Student: The target is the UPF0352 protein KUL10_00180 from Alteromonadaceae: MPQQSKYSDESFENLMQDVIVALEKHNAGTDLSLMVLGNVVTNIFANQVAPQNREAMIEKFCEILKRSTKGN

The starting binder is a nanobody: QVQLQESGGGLVQAGGSLRLSCAASGSTSGIVAMGWYRQAPGKEREQVAGINRGGGTYYADSVKGRFTISRDNDTVYLQMNSLKPEDTAVYYCAALSLEYLDPDDPNDYWGQGTQVTVSS

Folding the sequences together gives this model.
Amino acid sequence: MPQQSKYSDESFENLMQDVIVALEKHNAGTDLSLMVLGNVVTNIFANQVAPQNREAMIEKFCEILKRSTKGN
Amino acid sequence: QVQLQESGGGLVQAGGSLRLSCAASGSTSGIVAMGWYRQAPGKEREQVAGINRGGGTYYADSVKGRFTISRDNDTVYLQMNSLKPEDTAVYYCAALSLEYLDPDDPNDYWGQGTQVTVSS
Repeated sequence: MPQQSKYSDESFENLMQDVIVALEKHNAGTDLSLMVLGNVVTNIFANQVAPQNREAMIEKFCEILKRSTKGN
Repeated sequence: QVQLQESGGGLVQAGGSLRLSCAASGSTSGIVAMGWYRQAPGKEREQVAGINRGGGTYYADSVKGRFTISRDNDTVYLQMNSLKPEDTAVYYCAALSLEYLDPDDPNDYWGQGTQVTVSS
């Protein structure tokens, strides 16, 4: 069966925008933004991802991050 | 799942131009980057250009100044100017998705490719 998207584009865009607005509201520069977002991501992997899946998912997340920020 | 459909390939004389298009459909919310790769006969596939969700771009040294990647929603374009015979290859659209992180799920999606042939 083809896999369907879990999220609508509108839902994703609204949530992403709300996160950006929150950082702007607090005047977060690059350092504060990365510190806060890094801690949020860490908590998600540590508390919401099963231990046996955690390492593989973290590795995949990091690889995609590196590949998607190439250039600019 | 993401489906990619390329178009715009063909035969062109050296010095000419072509514009490739790639339309993404399906579960496109998680796409963080799209781009173009090419593979000539007997050679390894190489990345030609990429564009991320924030608009940052990448170009291989061999095409800088001649090729331009751009994006409009879920469609990416590759404008290829000043084409040379060494640009002859099958060009593949690719997308990188962050939507599924389970180890068995794919994150790379590929089109079927479009032939570009540059004659002398």

Where does it sit?

Tutor: Numbering sequentially along each chain, its CDR1 loop lies near target Asp9 and Phe12, CDR2 meets the C-terminal end, and CDR3 covers the helix bearing Lys60, Phe61 and Ile64. All structures and binding effects here are computed, not measured.

Student: Binder Ala33 rests on target Ser68, and binder Ser97 grazes target Ile64. Is the target predicted to be bound less tightly after Ala33 to Thr and Ser97 to Asp?

Tutor: Yes, far less tightly, with no reliable pose. Crowding or a poorly accommodated charge could be responsible. The starting design stays.

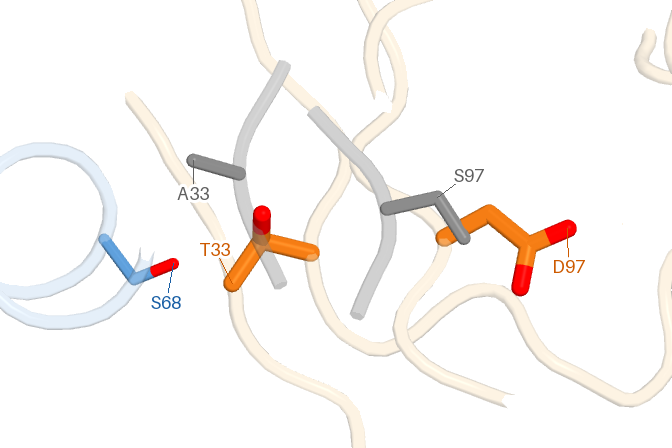
Ala33 to Thr and Ser97 to Asp near target Ser68, with old side chains gray, new ones orange and target residues blue. The close-ups each come from a single predicted structure, whose polar contacts are dashed; the text counts only contacts that most of the models share.

Student: Binder Gly56 brushes target Asn72, and binder Leu101 lies against target Met57, Lys60 and Phe61. In which direction do Gly56 to Pro and Leu101 to Tyr push binding?

Tutor: Steeply downward in the prediction, which finds no convincing placement. Proline may strain CDR2, or tyrosine may fit the helix poorly.

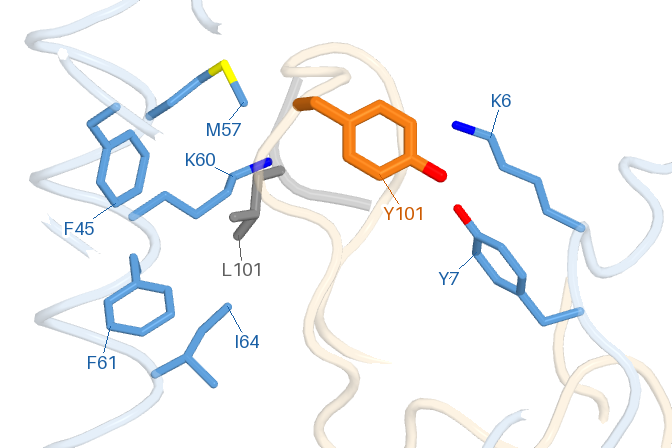
Leu101 to Tyr, laid onto the earlier pose, among target Met57, Lys60 and Phe61.

Student: Binder Ser29 touches target Phe12 and hydrogen-bonds to target Asp9 and the Tyr7 backbone. Should I expect a boost from Ser29 to Phe with Leu101 to Tyr?

Tutor: No, expect a decline. The pose is again uncertain, and the recurring tyrosine is a suspect.

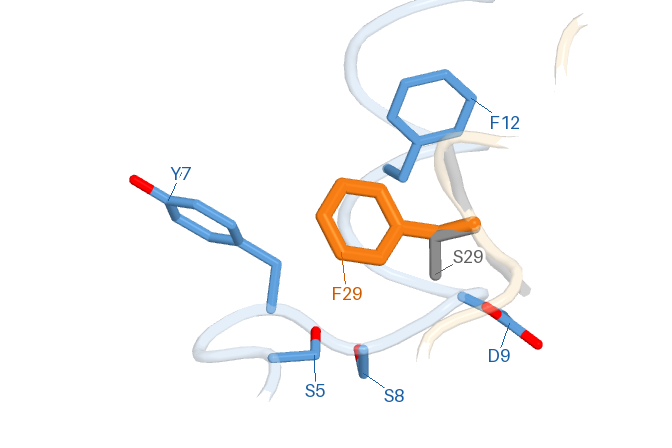
Ser29 to Phe beside target Tyr7, Asp9 and Phe12.

Student: Will the hold be looser if Ser29 to Phe comes with Gly55 to Asn, at a position lacking steady contact?

Tutor: No, it is predicted to be about as tight, so neither is kept. Binder Phe29 trades hydrogen bonds for packing against target Asp9 and Phe12. That tolerance suggests tyrosine hurt the previous mutant.

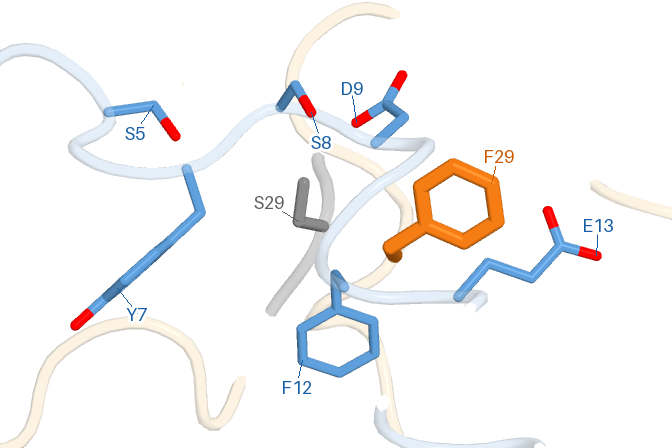
Ser29 to Phe with target Asp9, Phe12 and Glu13.

Student: Binder Ser27 touches target Ser5, Gly30 has no steady partner, and Leu98 meets target Phe61 and Ile64. Which way do Ser27 to His, Gly30 to Phe and Leu98 to Met push binding?

Tutor: Upward, by prediction, making this the best design so far. His27 hydrogen-bonds to target Asp9, Phe30 packs against target Tyr7 and Phe12, and Met98 keeps leucine's partners. The added aromatic packing plausibly helps, though no mutation is isolated.

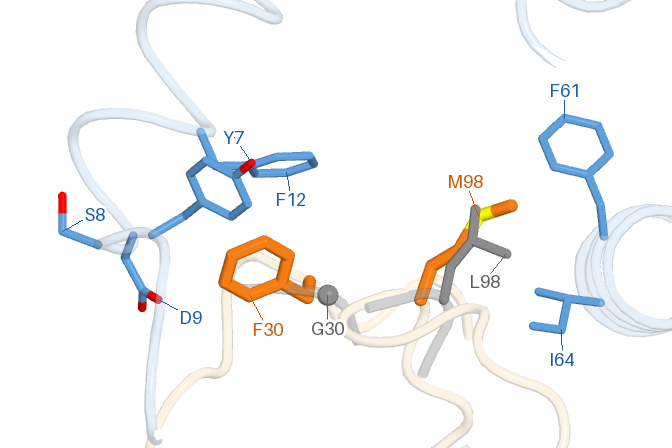
Leu98 to Met and Gly30 to Phe with target Tyr7, Phe12, Phe61 and Ile64.

Student: Binder Asn107 hydrogen-bonds to target Lys60 and touches target Ile64. Should I expect Asn107 to Tyr, with the new His27 changed to Arg, to boost binding?

Tutor: No, expect a decline. Arg27 forms a salt bridge with target Asp9, while Tyr107 lies on the helix without the hydrogen bond. That loss may outweigh the new charge pair.

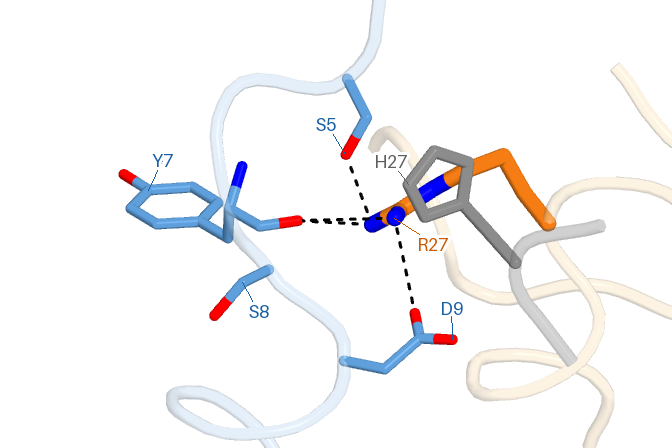
His27 to Arg near target Ser5, Tyr7 and Asp9.

Student: Binder Arg53 skims target Phe12 and Met16, Leu101 touches target Lys60 and Phe61, and Asp108 forms a salt bridge with target Arg67. Will binding loosen after Arg53 to Trp, Leu101 to Trp and Asp108 to Gln?

Tutor: Yes, greatly, in the prediction, and no dependable pose emerges. Tryptophan's bulk and the missing negative charge are both possible causes.

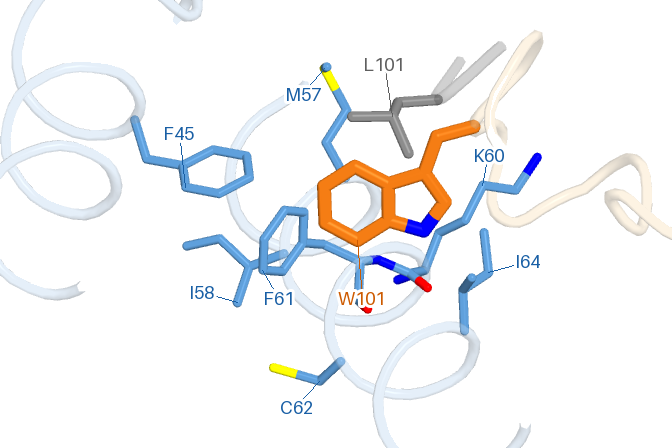
Leu101 to Trp, laid onto the earlier pose, among target Phe45, Met57 and Phe61.

Student: Where does Leu101 to Trp push binding alongside His27 to Phe, which replaces a hydrogen-bond partner of target Asp9?

Tutor: Far downward, as computed, again without a trustworthy pose. Phenylalanine cannot make histidine's bond, and large rings look doubtful at binder position 101.

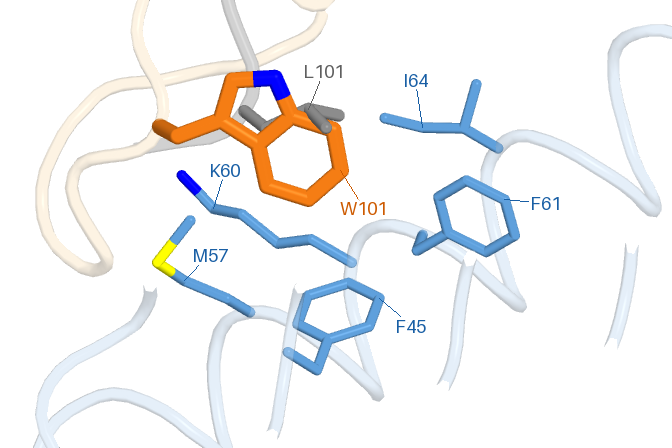
Leu101 to Trp with target Met57, Lys60, Phe61 and Ile64.

Student: Binder Thr28 bonds through its backbone to target Asp9, Tyr58 covers target Lys70 and Gly71, and Tyr100 touches target Pro2. Is a boost likely from Thr28 to Ile, Tyr58 to Trp and Tyr100 to Trp?

Tutor: No, expect little change, and none is kept. Trp58 retains its partners and Trp100 reaches target Met57, but Ile28 only grazes target Asp9, and binder Thr57 loses its backbone bond to target Asn72. Gains and losses may cancel.

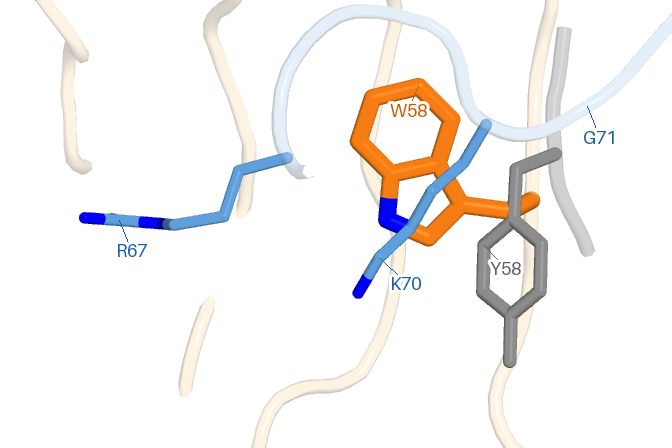
Tyr58 to Trp beside target Arg67, Lys70 and Gly71.

Student: Will the hold be looser after Thr57 to Trp, Asn107 to Ile and Asp108 to Gln, at positions bonding to target Asn72, Lys60 and Arg67 respectively?

Tutor: Yes, a much looser hold is predicted, with no settled pose. Removing polar partners for two positive target residues is a plausible cause.

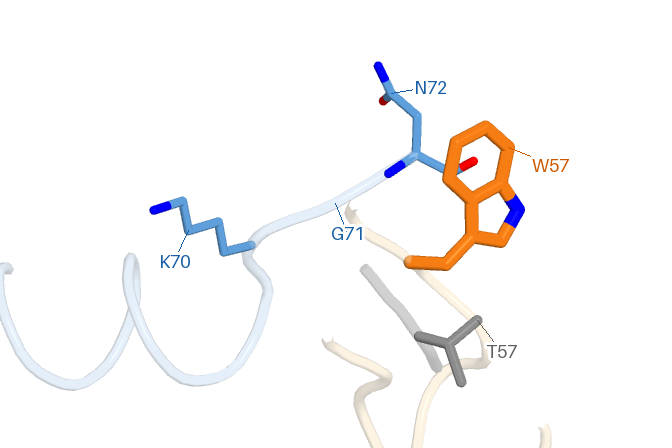
Thr57 to Trp near target Lys70, Gly71 and Asn72.

Student: Binder Asn52 and Thr57 hydrogen-bond to the target backbone at Ser68 and Asn72. In which direction do Asn52 to Arg and Thr57 to Ser push binding?

Tutor: Downward, by prediction. The new contacts are uncertain, but arginine may be too long to reproduce asparagine's bond.

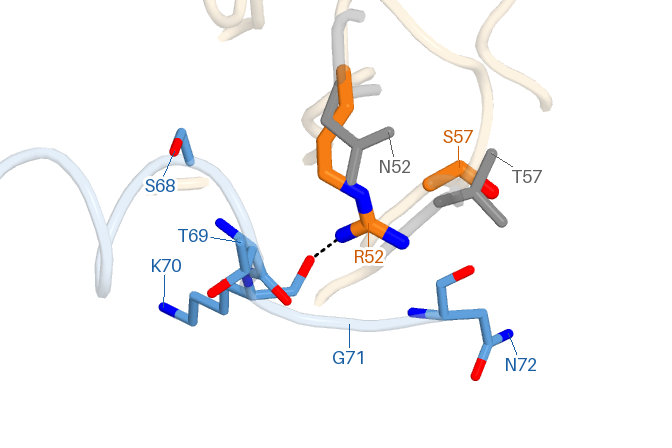
Asn52 to Arg and Thr57 to Ser along target Ser68 through Asn72.

Student: Should I expect a boost from Arg53 to Ser, near target Phe12 and Met16, with Leu101 to Arg, against target Lys60 and Phe61?

Tutor: No, expect a decline. Ser53 has no lasting contact, and Arg101 leaves the helix to bond with the backbone of target Gln4. Binder Tyr100 moves in, while Met98 loses target Phe61. A charge probably suits this greasy patch poorly.

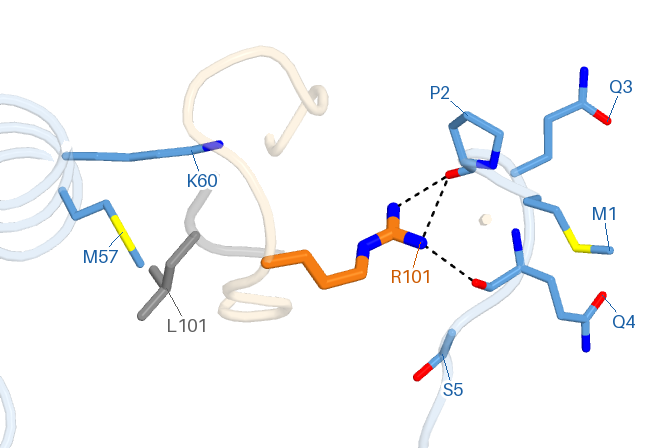
Leu101 to Arg with target Gln4, Met57 and Lys60.

Student: Binder Thr28 still has its backbone bond to target Asp9, and Ser97 grazes target Ile64. Will the target be bound less tightly after Thr28 to Arg and Ser97 to Val?

Tutor: No, far more tightly in the prediction, and this becomes the best design so far. Both positions keep their contacts, which leaves the gain unexplained locally. Elsewhere, binder Phe30 reaches target Ser5, Tyr100 bonds to the backbone of target Lys6, and Leu101 regains target Met57, though binder Pro103 loses contacts. The loops may settle better.

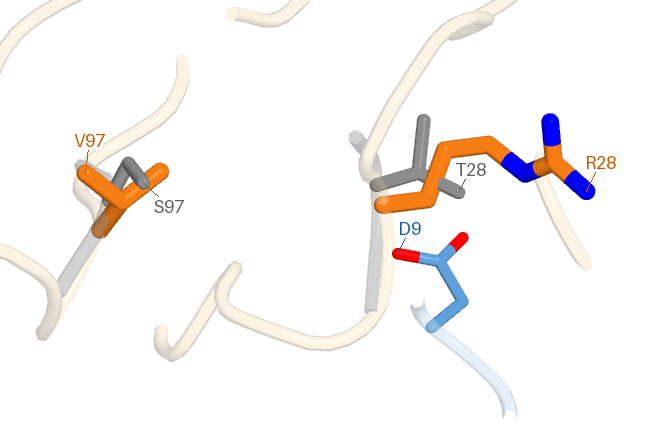
Thr28 to Arg and Ser97 to Val with target Asp9.

Student: Given those contacts with target Ser5 and Lys6, which way do Phe30 to Leu and Tyr100 to Val push binding?

Tutor: Downward, as modelled. Leu30 keeps target Phe12 but loses Ser5, and Val100 touches target Phe61 instead of bonding to Lys6. Smaller side chains may hold the target's N-terminal loop less well.

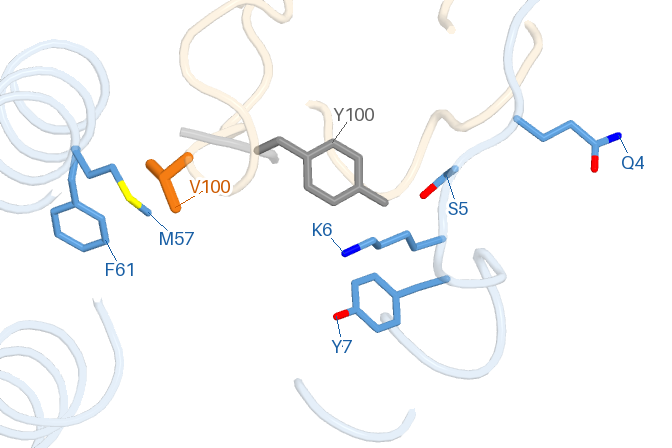
Tyr100 to Val near target Lys6, Tyr7 and Phe61.

Student: Binder Gly26 brushes target Asp9, and Leu101 now nestles among target Phe45, Met57, Lys60 and Phe61. Should I expect Gly26 to Gln and Leu101 to Ile to boost binding?

Tutor: No, expect a large decline. Gln26 finds no steady partner, and Ile101 lies against target Tyr7 instead. Isoleucine is greasy too but branches nearer the backbone, so shape may matter, although losing glycine could also hurt.

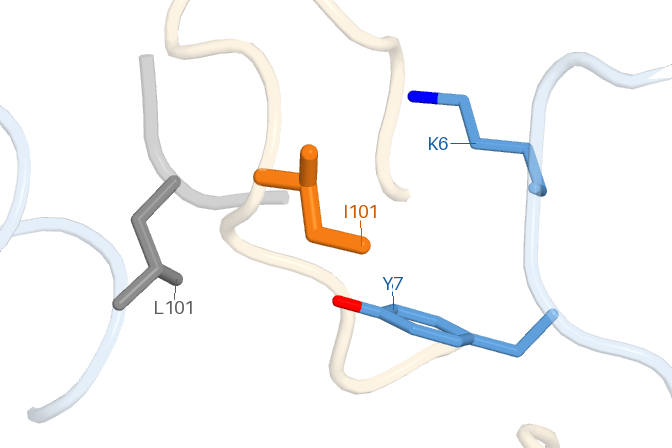
Leu101 to Ile near target Lys6 and Tyr7, with the old binder laid onto the new pose.

Student: Binder Asp102 bonds through its backbone to target Lys60, while Asp104 has no steady contact. Will binding loosen after Asp102 to Gly and Asp104 to Tyr?

Tutor: No, it is predicted to tighten, and both are kept. Gly102 preserves the backbone bond, Tyr104 has no lasting partner, and binder Ser29 gains a hydrogen bond to target Asp9. These contacts explain little; altered loop shape or charge may contribute.

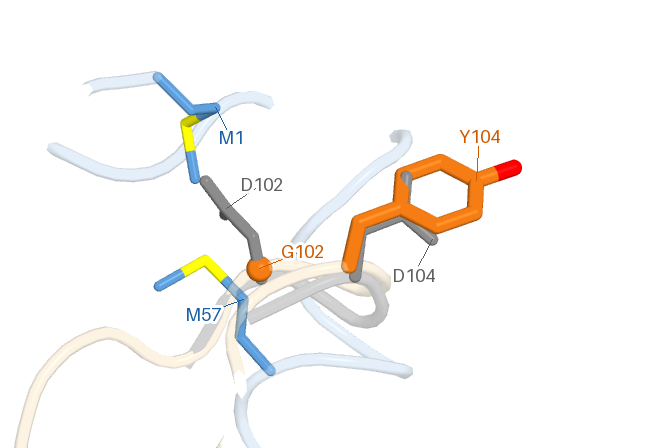
Asp102 to Gly and Asp104 to Tyr with target Met1 and Met57.

Student: Which design is best overall?

Tutor: The one carrying His27, Arg28, Phe30, Val97, Met98, Gly102 and Tyr104, predicted to bind far better than the start, with a confidently modelled interface: QVQLQESGGGLVQAGGSLRLSCAASGHRSFIVAMGWYRQAPGKEREQVAGINRGGGTYYADSVKGRFTISRDNDTVYLQMNSLKPEDTAVYYCAALVMEYLGPYDPNDYWGQGTQVTVSS

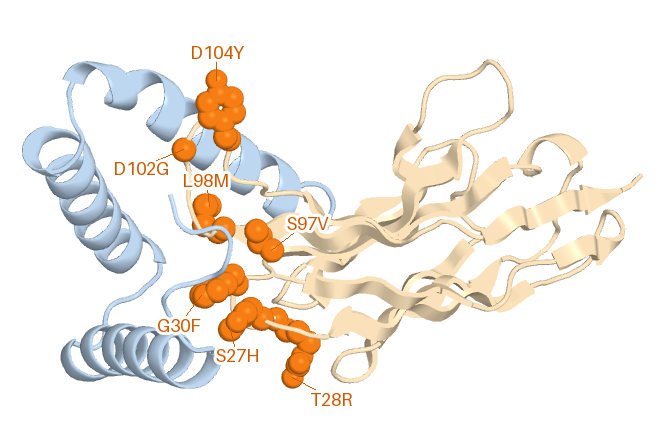
The final complex, with the target pale blue, the binder pale orange and side chains differing from the start as orange spheres.

Student: What does this target want from a binder?

Tutor: The predictions favor nonpolar binder side chains, Leu96, Met98 and Leu101, along the target helix from Met57 to Ser68. Polar partners flank them: binder Asn107 for target Lys60, and binder Asp108 for target Arg67. Aromatic binder Phe30 and Tyr100 cover the target's N-terminal region, binder Ser29 bonds to target Asp9, and binder Asn52 and Thr57 hold the C-terminal backbone. Binder Arg28 with Val97, and Gly102 with Tyr104, are favored as pairs, perhaps acting indirectly.

They argue against shrinking those aromatics, removing those flanking polar partners and, most consistently, replacing Leu101: every mutant with Tyr, Trp, Arg or Ile there fares worse, though each also carries another mutation.